# Substitutions in a nanobody directed at an ABM domain-containing protein

The target was an ABM domain-containing protein from Rhodobacterales.

Target sequence: MGIARIRMIDFFNAEDSHAFEKEYVKIAGSLLPLATNLIMTRTSDESLLHIAIYNNEQDADASLAPIQKFMSEYQKLFKDTMYLHGPVSLNHVKLDEG

Starting nanobody, numbered sequentially like the target: QVQLQESGGGLVQAGGSLRLSCKASGIIFSLYVMTWYRQAPGKERELVALINTGGLTKTVDSVKGRFTISRDNVQNTVYLEMNNLKPEDTAVYYCNAVNKNTMDAYWGQGTQVTVSS

Predicted structure:
Amino acid sequence: MGIARIRMIDFFNAEDSHAFEKEYVKIAGSLLPLATNLIMTRTSDESLLHIAIYNNEQDADASLAPIQKFMSEYQKLFKDTMYLHGPVSLNHVKLDEG
Amino acid sequence: QVQLQESGGGLVQAGGSLRLSCKASGIIFSLYVMTWYRQAPGKERELVALINTGGLTKTVDSVKGRFTISRDNVQNTVYLEMNNLKPEDTAVYYCNAVNKNTMDAYWGQGTQVTVSS
Repeated sequence: MGIARIRMIDFFNAEDSHAFEKEYVKIAGSLLPLATNLIMTRTSDESLLHIAIYNNEQDADASLAPIQKFMSEYQKLFKDTMYLHGPVSLNHVKLDEG
Repeated sequence: QVQLQESGGGLVQAGGSLRLSCKASGIIFSLYVMTWYRQAPGKERELVALINTGGLTKTVDSVKGRFTISRDNVQNTVYLEMNNLKPEDTAVYYCNAVNKNTMDAYWGQGTQVTVSS
């Protein structure tokens, strides 16, 4: 059963939000190599939503320490964060008609 | 005052065995994913084995079959049984605890394991 880890991040200001996003995009794949999907979407100038999907609970758990360490280095930029996690019941990727 | 205290490290000949322990205080231990990491000189810290709150385990391929992780939620202790040790297992071994609901995380100070040929 796939596992999703979801994080919403609100920043104190837009400049830090965009700088964080730019840095994370560069390193996300190496930071969380066990994730099958890494999705980040900008929900406002000062907020991001991130979803990581893993094949199983153990892979999701193995990723906790690396992401916690990374987030702690930037925590002073965060006005607020929200954490959610749970099993994935649907992950359907559609391709354009070929 | 959260504390993770590793013990059981030392010098051992190749082929030998060690049992590492990490005793936790100041947390509700049963709520934490427990992980052993190791770091050799000049290398990045790497995951060795983990055991989650439900008792499911993950062990990296390089130590699979030789290392076994377990936990005792009564004694608030996670263990790493290390058998058939090799020189490449030489490293400082660190205990890590993470609550996956709050993301609270803690590290021990490490215990040295040295495997001589």

All structures and effects on binding were computed by structure prediction rather than measured.

## Isoleucine in place of Val98, leucine in place of Met103

In the binder's CDR3, Val98 rested on the target's helical Leu64 and Ala65, while Met103 touched Leu64, Gln68 and Tyr83. Together, the substitutions increased predicted affinity, and this variant became the baseline.

Ile98 kept valine's partners, while Leu103 met the target's Arg7, Ile67, Gln68 and Met71. The backbone of binder residues 100 and 101 gained hydrogen bonds to Arg7, although Lys100 lost its salt bridges to the target's Glu57 and Asp61. The branched hydrocarbons may have seated the loop better, but their contributions could not be separated.

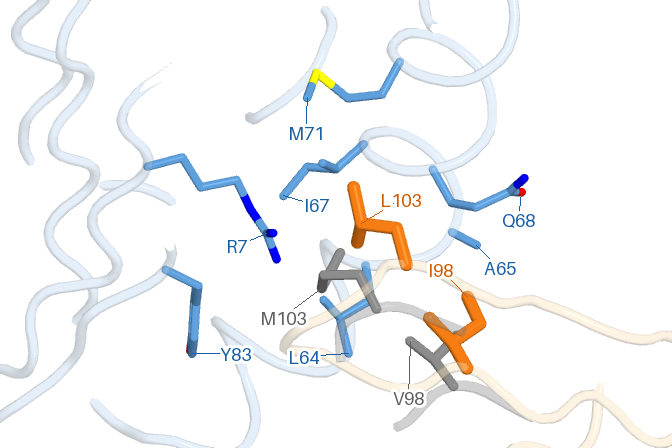
Isoleucine 98 and leucine 103 (orange) replace the old side chains (gray) near target Arg7, Leu64, Ala65, Ile67 and Met71 (blue). These views use one predicted model apiece and draw its polar contacts as dashes; the text counts only contacts that most of the models share.

## Serine in place of Asn52, phenylalanine in place of Leu56

In CDR2, Asn52 hydrogen-bonded to the target's Asp61, and Leu56 lay against its Gln58. Once substituted, the binder was predicted to bind far more loosely.

No reliable pose emerged. Serine may have been too short to reach Asp61, or phenylalanine too bulky.

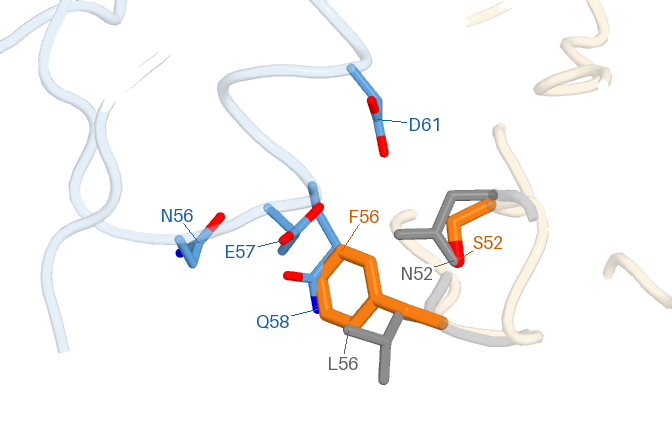
Serine 52 and phenylalanine 56, overlaid on the baseline pose, near target Gln58 and Asp61.

## Tryptophan in place of Leu50

Leu50 of CDR2 contacted the target's Asp61 and Ala62. The model indicated that tryptophan greatly weakened the interface.

The binder could not be placed with confidence. Leucine's position against the helix probably left no room for an indole ring.

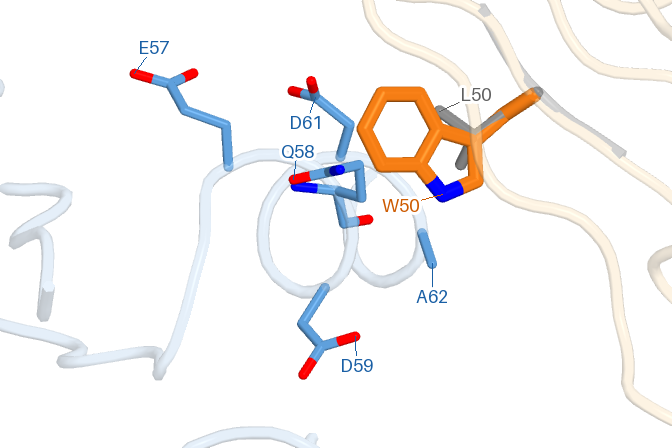
Tryptophan 50, overlaid on the baseline pose, near target Asp61 and Ala62.

## Tyrosine in place of Leu56, valine in place of Leu103

Leu56 touched the target's Gln58, and Leu103 its Arg7, Ile67, Gln68 and Met71. With both substitutions made, the binder was expected to bind much worse.

The pose shifted, and the binder's Leu47 left the target's Ala62. Tyr56 retained Gln58, but Val103 exchanged leucine's partners for Tyr83. Valine's shorter reach was a plausible cause, though tyrosine may have contributed.

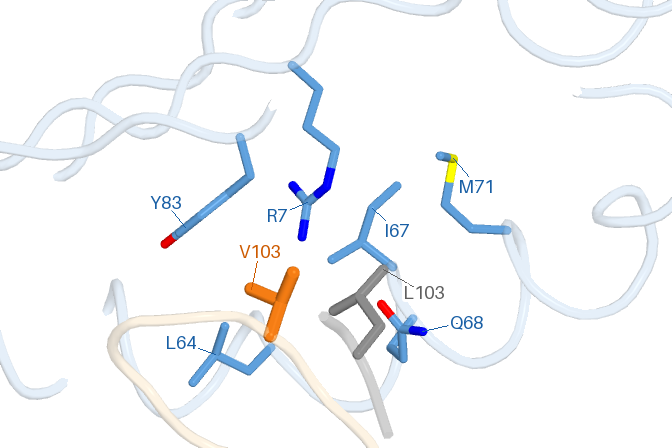
Valine 103 with target Arg7, Ile67, Met71 and Tyr83.

## Isoleucine in place of Lys58, arginine in place of Asn101

The binder's Lys58 formed a salt bridge with the target's Asp59 and leaned on Gln58 and Ala62. Asn101, in CDR3, touched the target's Tyr83 and bonded to Arg7 through its backbone. Modelled binding showed a large loss relative to the baseline.

The pose was uncertain. Isoleucine could not form the salt bridge, and arginine may have been repelled by Arg7.

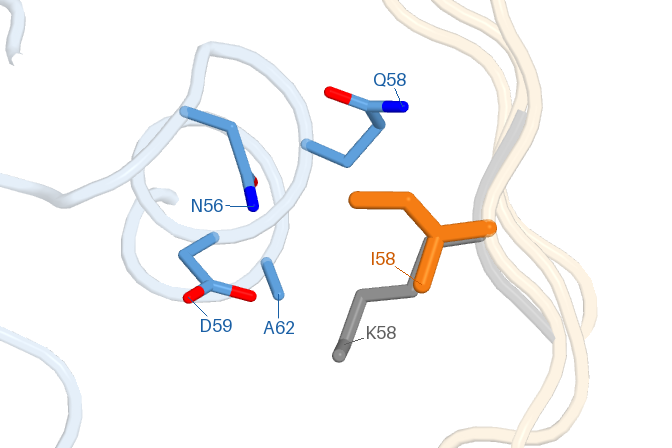
Isoleucine 58, overlaid on the baseline pose, near target Gln58, Asp59 and Ala62.

## Alanine in place of Asn52, phenylalanine in place of Leu103

Asn52 bonded to the target's Asp61, while Leu103 occupied the patch around its Ile67 and Met71. For the binder carrying both substitutions, predicted association was strongly disfavored.

No dependable arrangement was found. Alanine lacked a side-chain hydrogen-bond donor, and a rigid ring may have fitted the patch poorly.

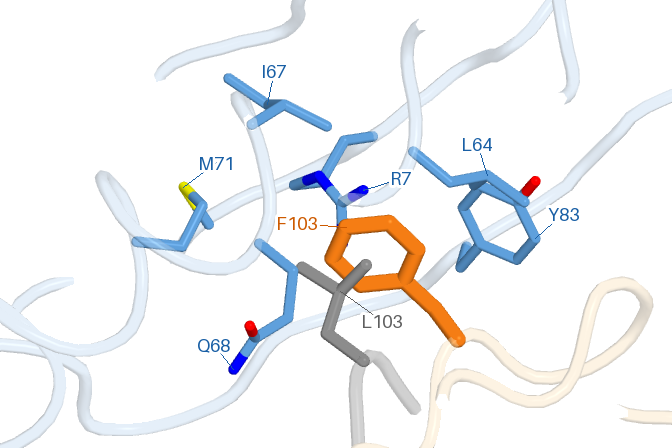
Phenylalanine 103 with target Arg7, Ile67, Gln68 and Met71.

## Threonine in place of Ile98

Ile98 sat against the target's Leu64 and Ala65. Within the binder, this substitution sharply decreased predicted affinity.

Thr98 touched only Leu64. Threonine resembles the original valine in shape, so its hydroxyl probably suited this nonpolar surface poorly.

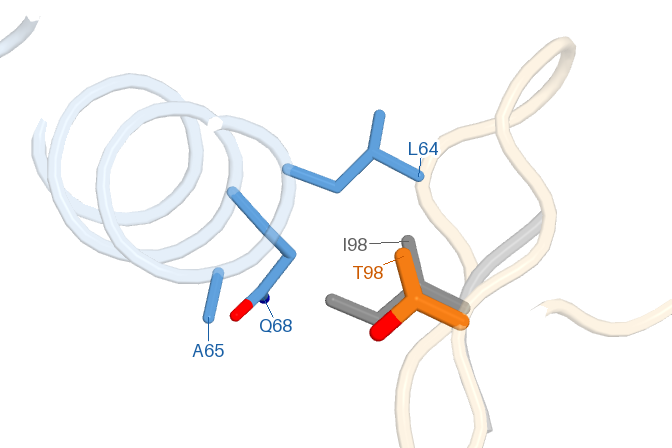
Threonine 98 with target Leu64, Ala65 and Gln68.

## Phenylalanine in place of Val33, leucine in place of Asn52

Val33 of CDR1 contacted the target's Leu64 and Asp61, the latter also Asn52's hydrogen-bond partner. Once the pair was introduced, modelled binding became much looser.

The prediction gave no trustworthy pose. Phenylalanine may have crowded the helix, while leucine offered the carboxylate no polar partner.

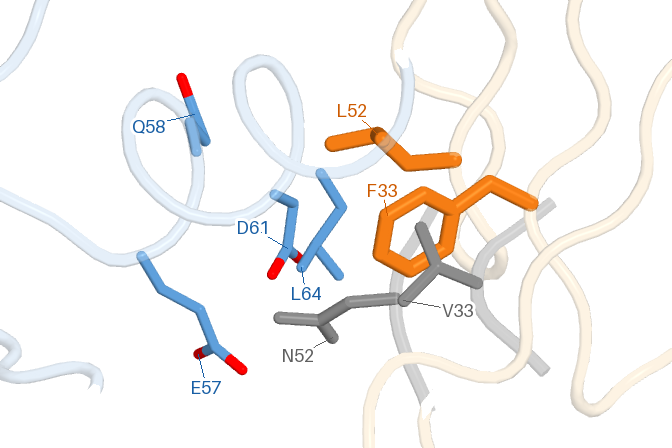
Phenylalanine 33 and leucine 52 with target Asp61 and Leu64.

## Lysine in place of Asn52, aspartate in place of Leu103

Asn52 engaged the target's Asp61, and Leu103 adjoined its Arg7, Ile67, Gln68 and Met71. According to the model, these substitutions severely weakened the interface.

The binder's position was unresolved. Although each new charge had a potential opposite nearby, lysine may have been too long, or aspartate too polar for Ile67 and Met71.

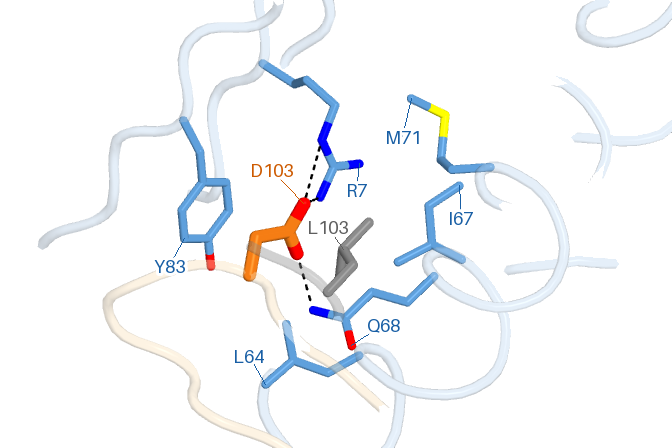
Aspartate 103 with target Arg7, Ile67 and Met71.

## Phenylalanine in place of Asn96, histidine in place of Lys100

In CDR3, Asn96 had no consistent target contact, whereas Lys100 touched the target's Leu64 and Tyr83 and bonded to Arg7 through its backbone. With both replaced, the binder was expected to bind better, and the variant became the baseline.

Phe96 reached the target's Ala65, as did the binder's framework residue Tyr37. Ile98 moved from Ala65 to Gln68, which Leu103 released. His100 lacked the Arg7 bond but lay against Leu64 and the strand residues Arg5, Tyr83 and His85, hydrogen-bonding to Tyr83. Added nonpolar coverage and a largely neutral ring beside Arg5 were both plausible benefits, though neither was isolated.

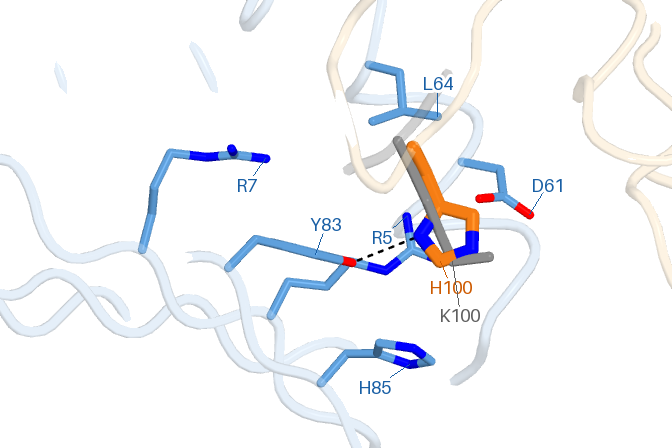
Histidine 100 with target Arg5, Leu64, Tyr83 and His85.

## Tyrosine in place of Leu50, arginine in place of His100

Leu50 met the target's Asp61 and Ala62, and His100 its Arg5, Leu64, Tyr83 and His85. Computed binding fell far below the baseline.

No convincing pose remained. Tyrosine may have been too large, as inferred for tryptophan, and arginine may have been unwelcome beside Arg5.

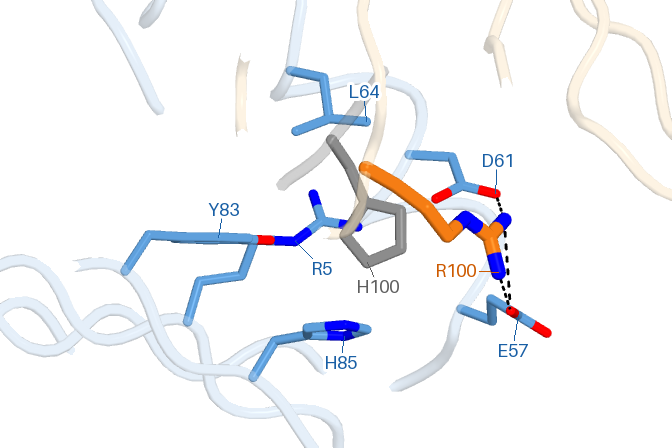
Arginine 100 with target Arg5, Tyr83 and His85.

## Arginine in place of Leu103

Leu103 now contacted the target's Arg7, Ile67 and Met71. For the arginine variant, modelled association was heavily disfavored relative to the baseline.

Arg103 hydrogen-bonded to the target's Thr81, but gave up leucine's packing and brought positive charge close to Arg7. Repulsion and lost hydrophobic contact probably outweighed the new bond.

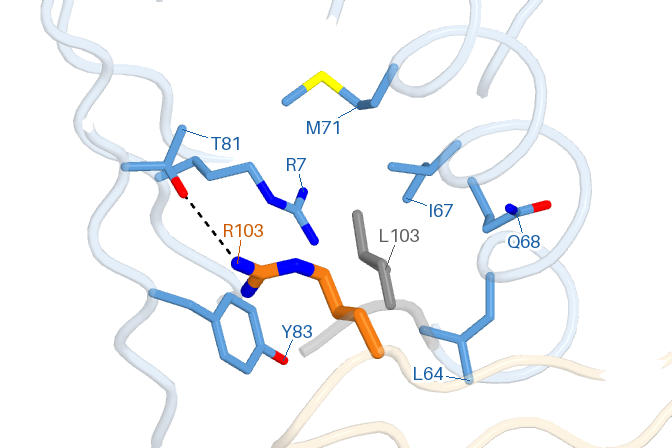
Arginine 103 with target Arg7, Ile67, Met71 and Thr81.

## Arginine in place of Ile98

Ile98 rested on the target's Leu64 and Gln68. The substitution markedly lowered the binder's predicted affinity.

The complex could not be modelled confidently. As with threonine, polarity beside Leu64 was a likely cause, here compounded by length.

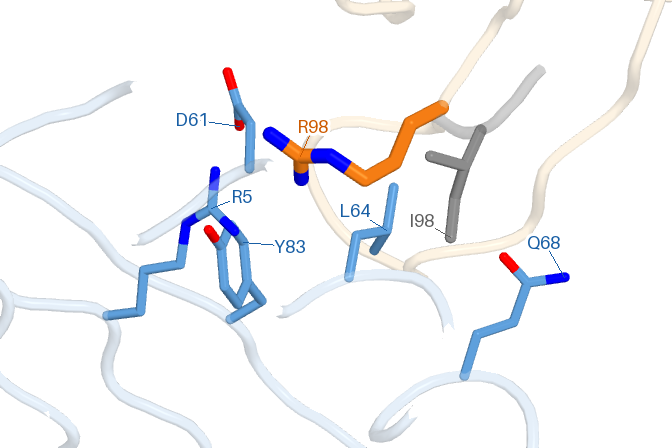
Arginine 98 with target Leu64 and Gln68.

## Tyrosine in place of Asn52, phenylalanine in place of Leu56

In this baseline, Asn52 hydrogen-bonded to the target's Glu57 and Asp61, and Leu56 still touched its Gln58. Once both were replaced, the binder was predicted to hold the target far less tightly.

No reliable placement resulted. The rings may have crowded the helix and disrupted the polar contacts.

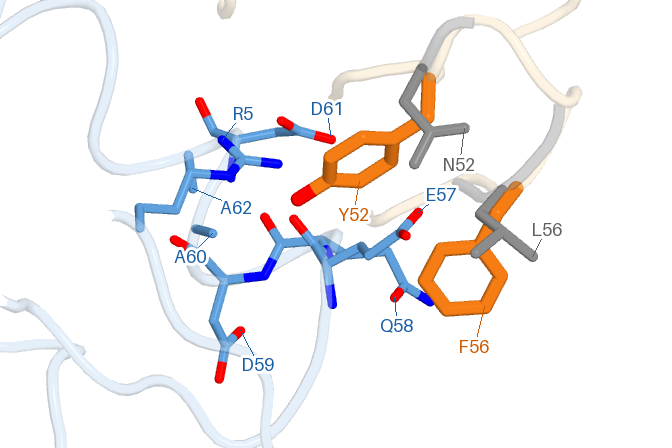
Tyrosine 52 and phenylalanine 56, overlaid on the baseline pose, near target Glu57, Gln58 and Asp61.

## Glycine in place of Asn101

Asn101 lay against the target's Tyr83. The model indicated that glycine strengthened the interface, and the substitution joined the baseline.

Gly101 and His100 both made backbone hydrogen bonds to the target's Arg7, while the binder's Asn52 lost its bond to Glu57. Glycine's flexibility probably let the loop regain these backbone contacts while keeping histidine in position.

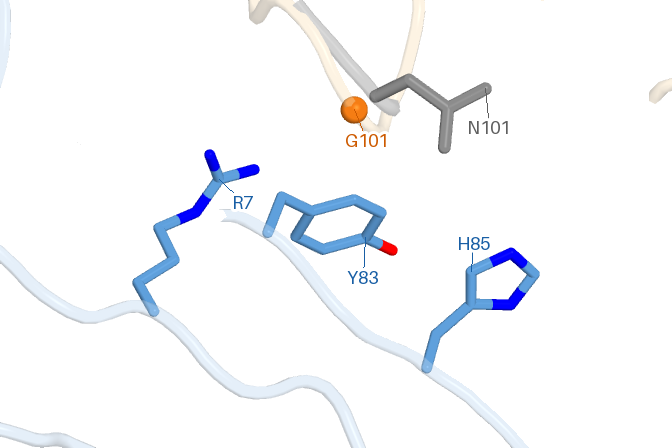
Glycine 101 with target Arg7, Tyr83 and His85.

## Lysine in place of Leu50, alanine in place of Ile98

Leu50 touched the target's Asp61 and Ala62, and Ile98 its Leu64 and Gln68. With these substitutions, the binder was expected to bind far worse.

The pose was again undetermined. Lysine may have been costly to bury despite nearby Asp61, and alanine too small to cover Leu64.

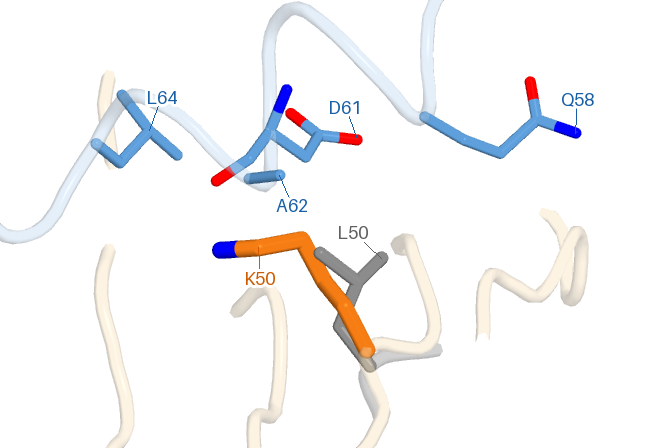
Lysine 50, overlaid on the baseline pose, near target Asp61 and Ala62.

## The resulting design and the target's preferences

The best design carried Phe96, Ile98, His100, Gly101 and Leu103, all in CDR3. It had a confidently modelled interface and was predicted to bind far better than the starting nanobody.

Final sequence: QVQLQESGGGLVQAGGSLRLSCKASGIIFSLYVMTWYRQAPGKERELVALINTGGLTKTVDSVKGRFTISRDNVQNTVYLEMNNLKPEDTAVYYCFAINHGTLDAYWGQGTQVTVSS

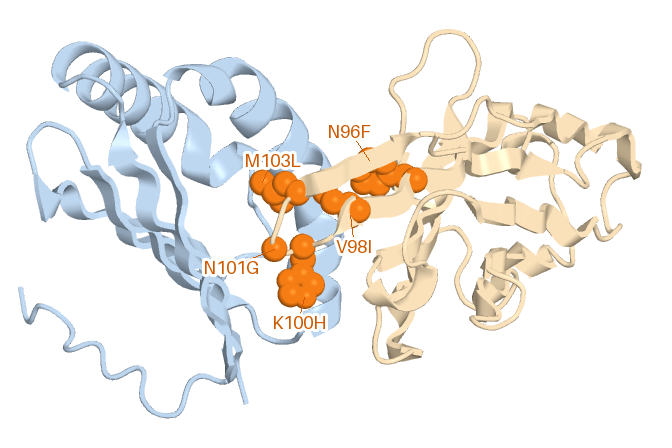
The final complex, with the target pale blue, the binder pale orange and the substituted side chains as orange spheres.

The predictions favored hydrophobic CDR3 side chains along the target's helix: phenylalanine at 96 against Ala65, isoleucine at 98 against Leu64 and Gln68, and leucine at 103 against Ile67 and Met71. Toward the target's strands, they favored histidine at 100 beside Tyr83 and glycine at 101, with the backbone bonded to Arg7. Only glycine's benefit was shown in isolation.

Elsewhere, they favored retaining the binder's compact Val33, Leu50 and Leu56 against the helix, Asn52 as a hydrogen-bond donor to Asp61, and Lys58 opposite Asp59. Apart from Leu50, these residues were only replaced in paired substitutions, so their individual importance remained uncertain. The clearest features to avoid were a bulky ring at 50, polar or charged side chains at 98, and positive charge at 103 beside the target's Arg7.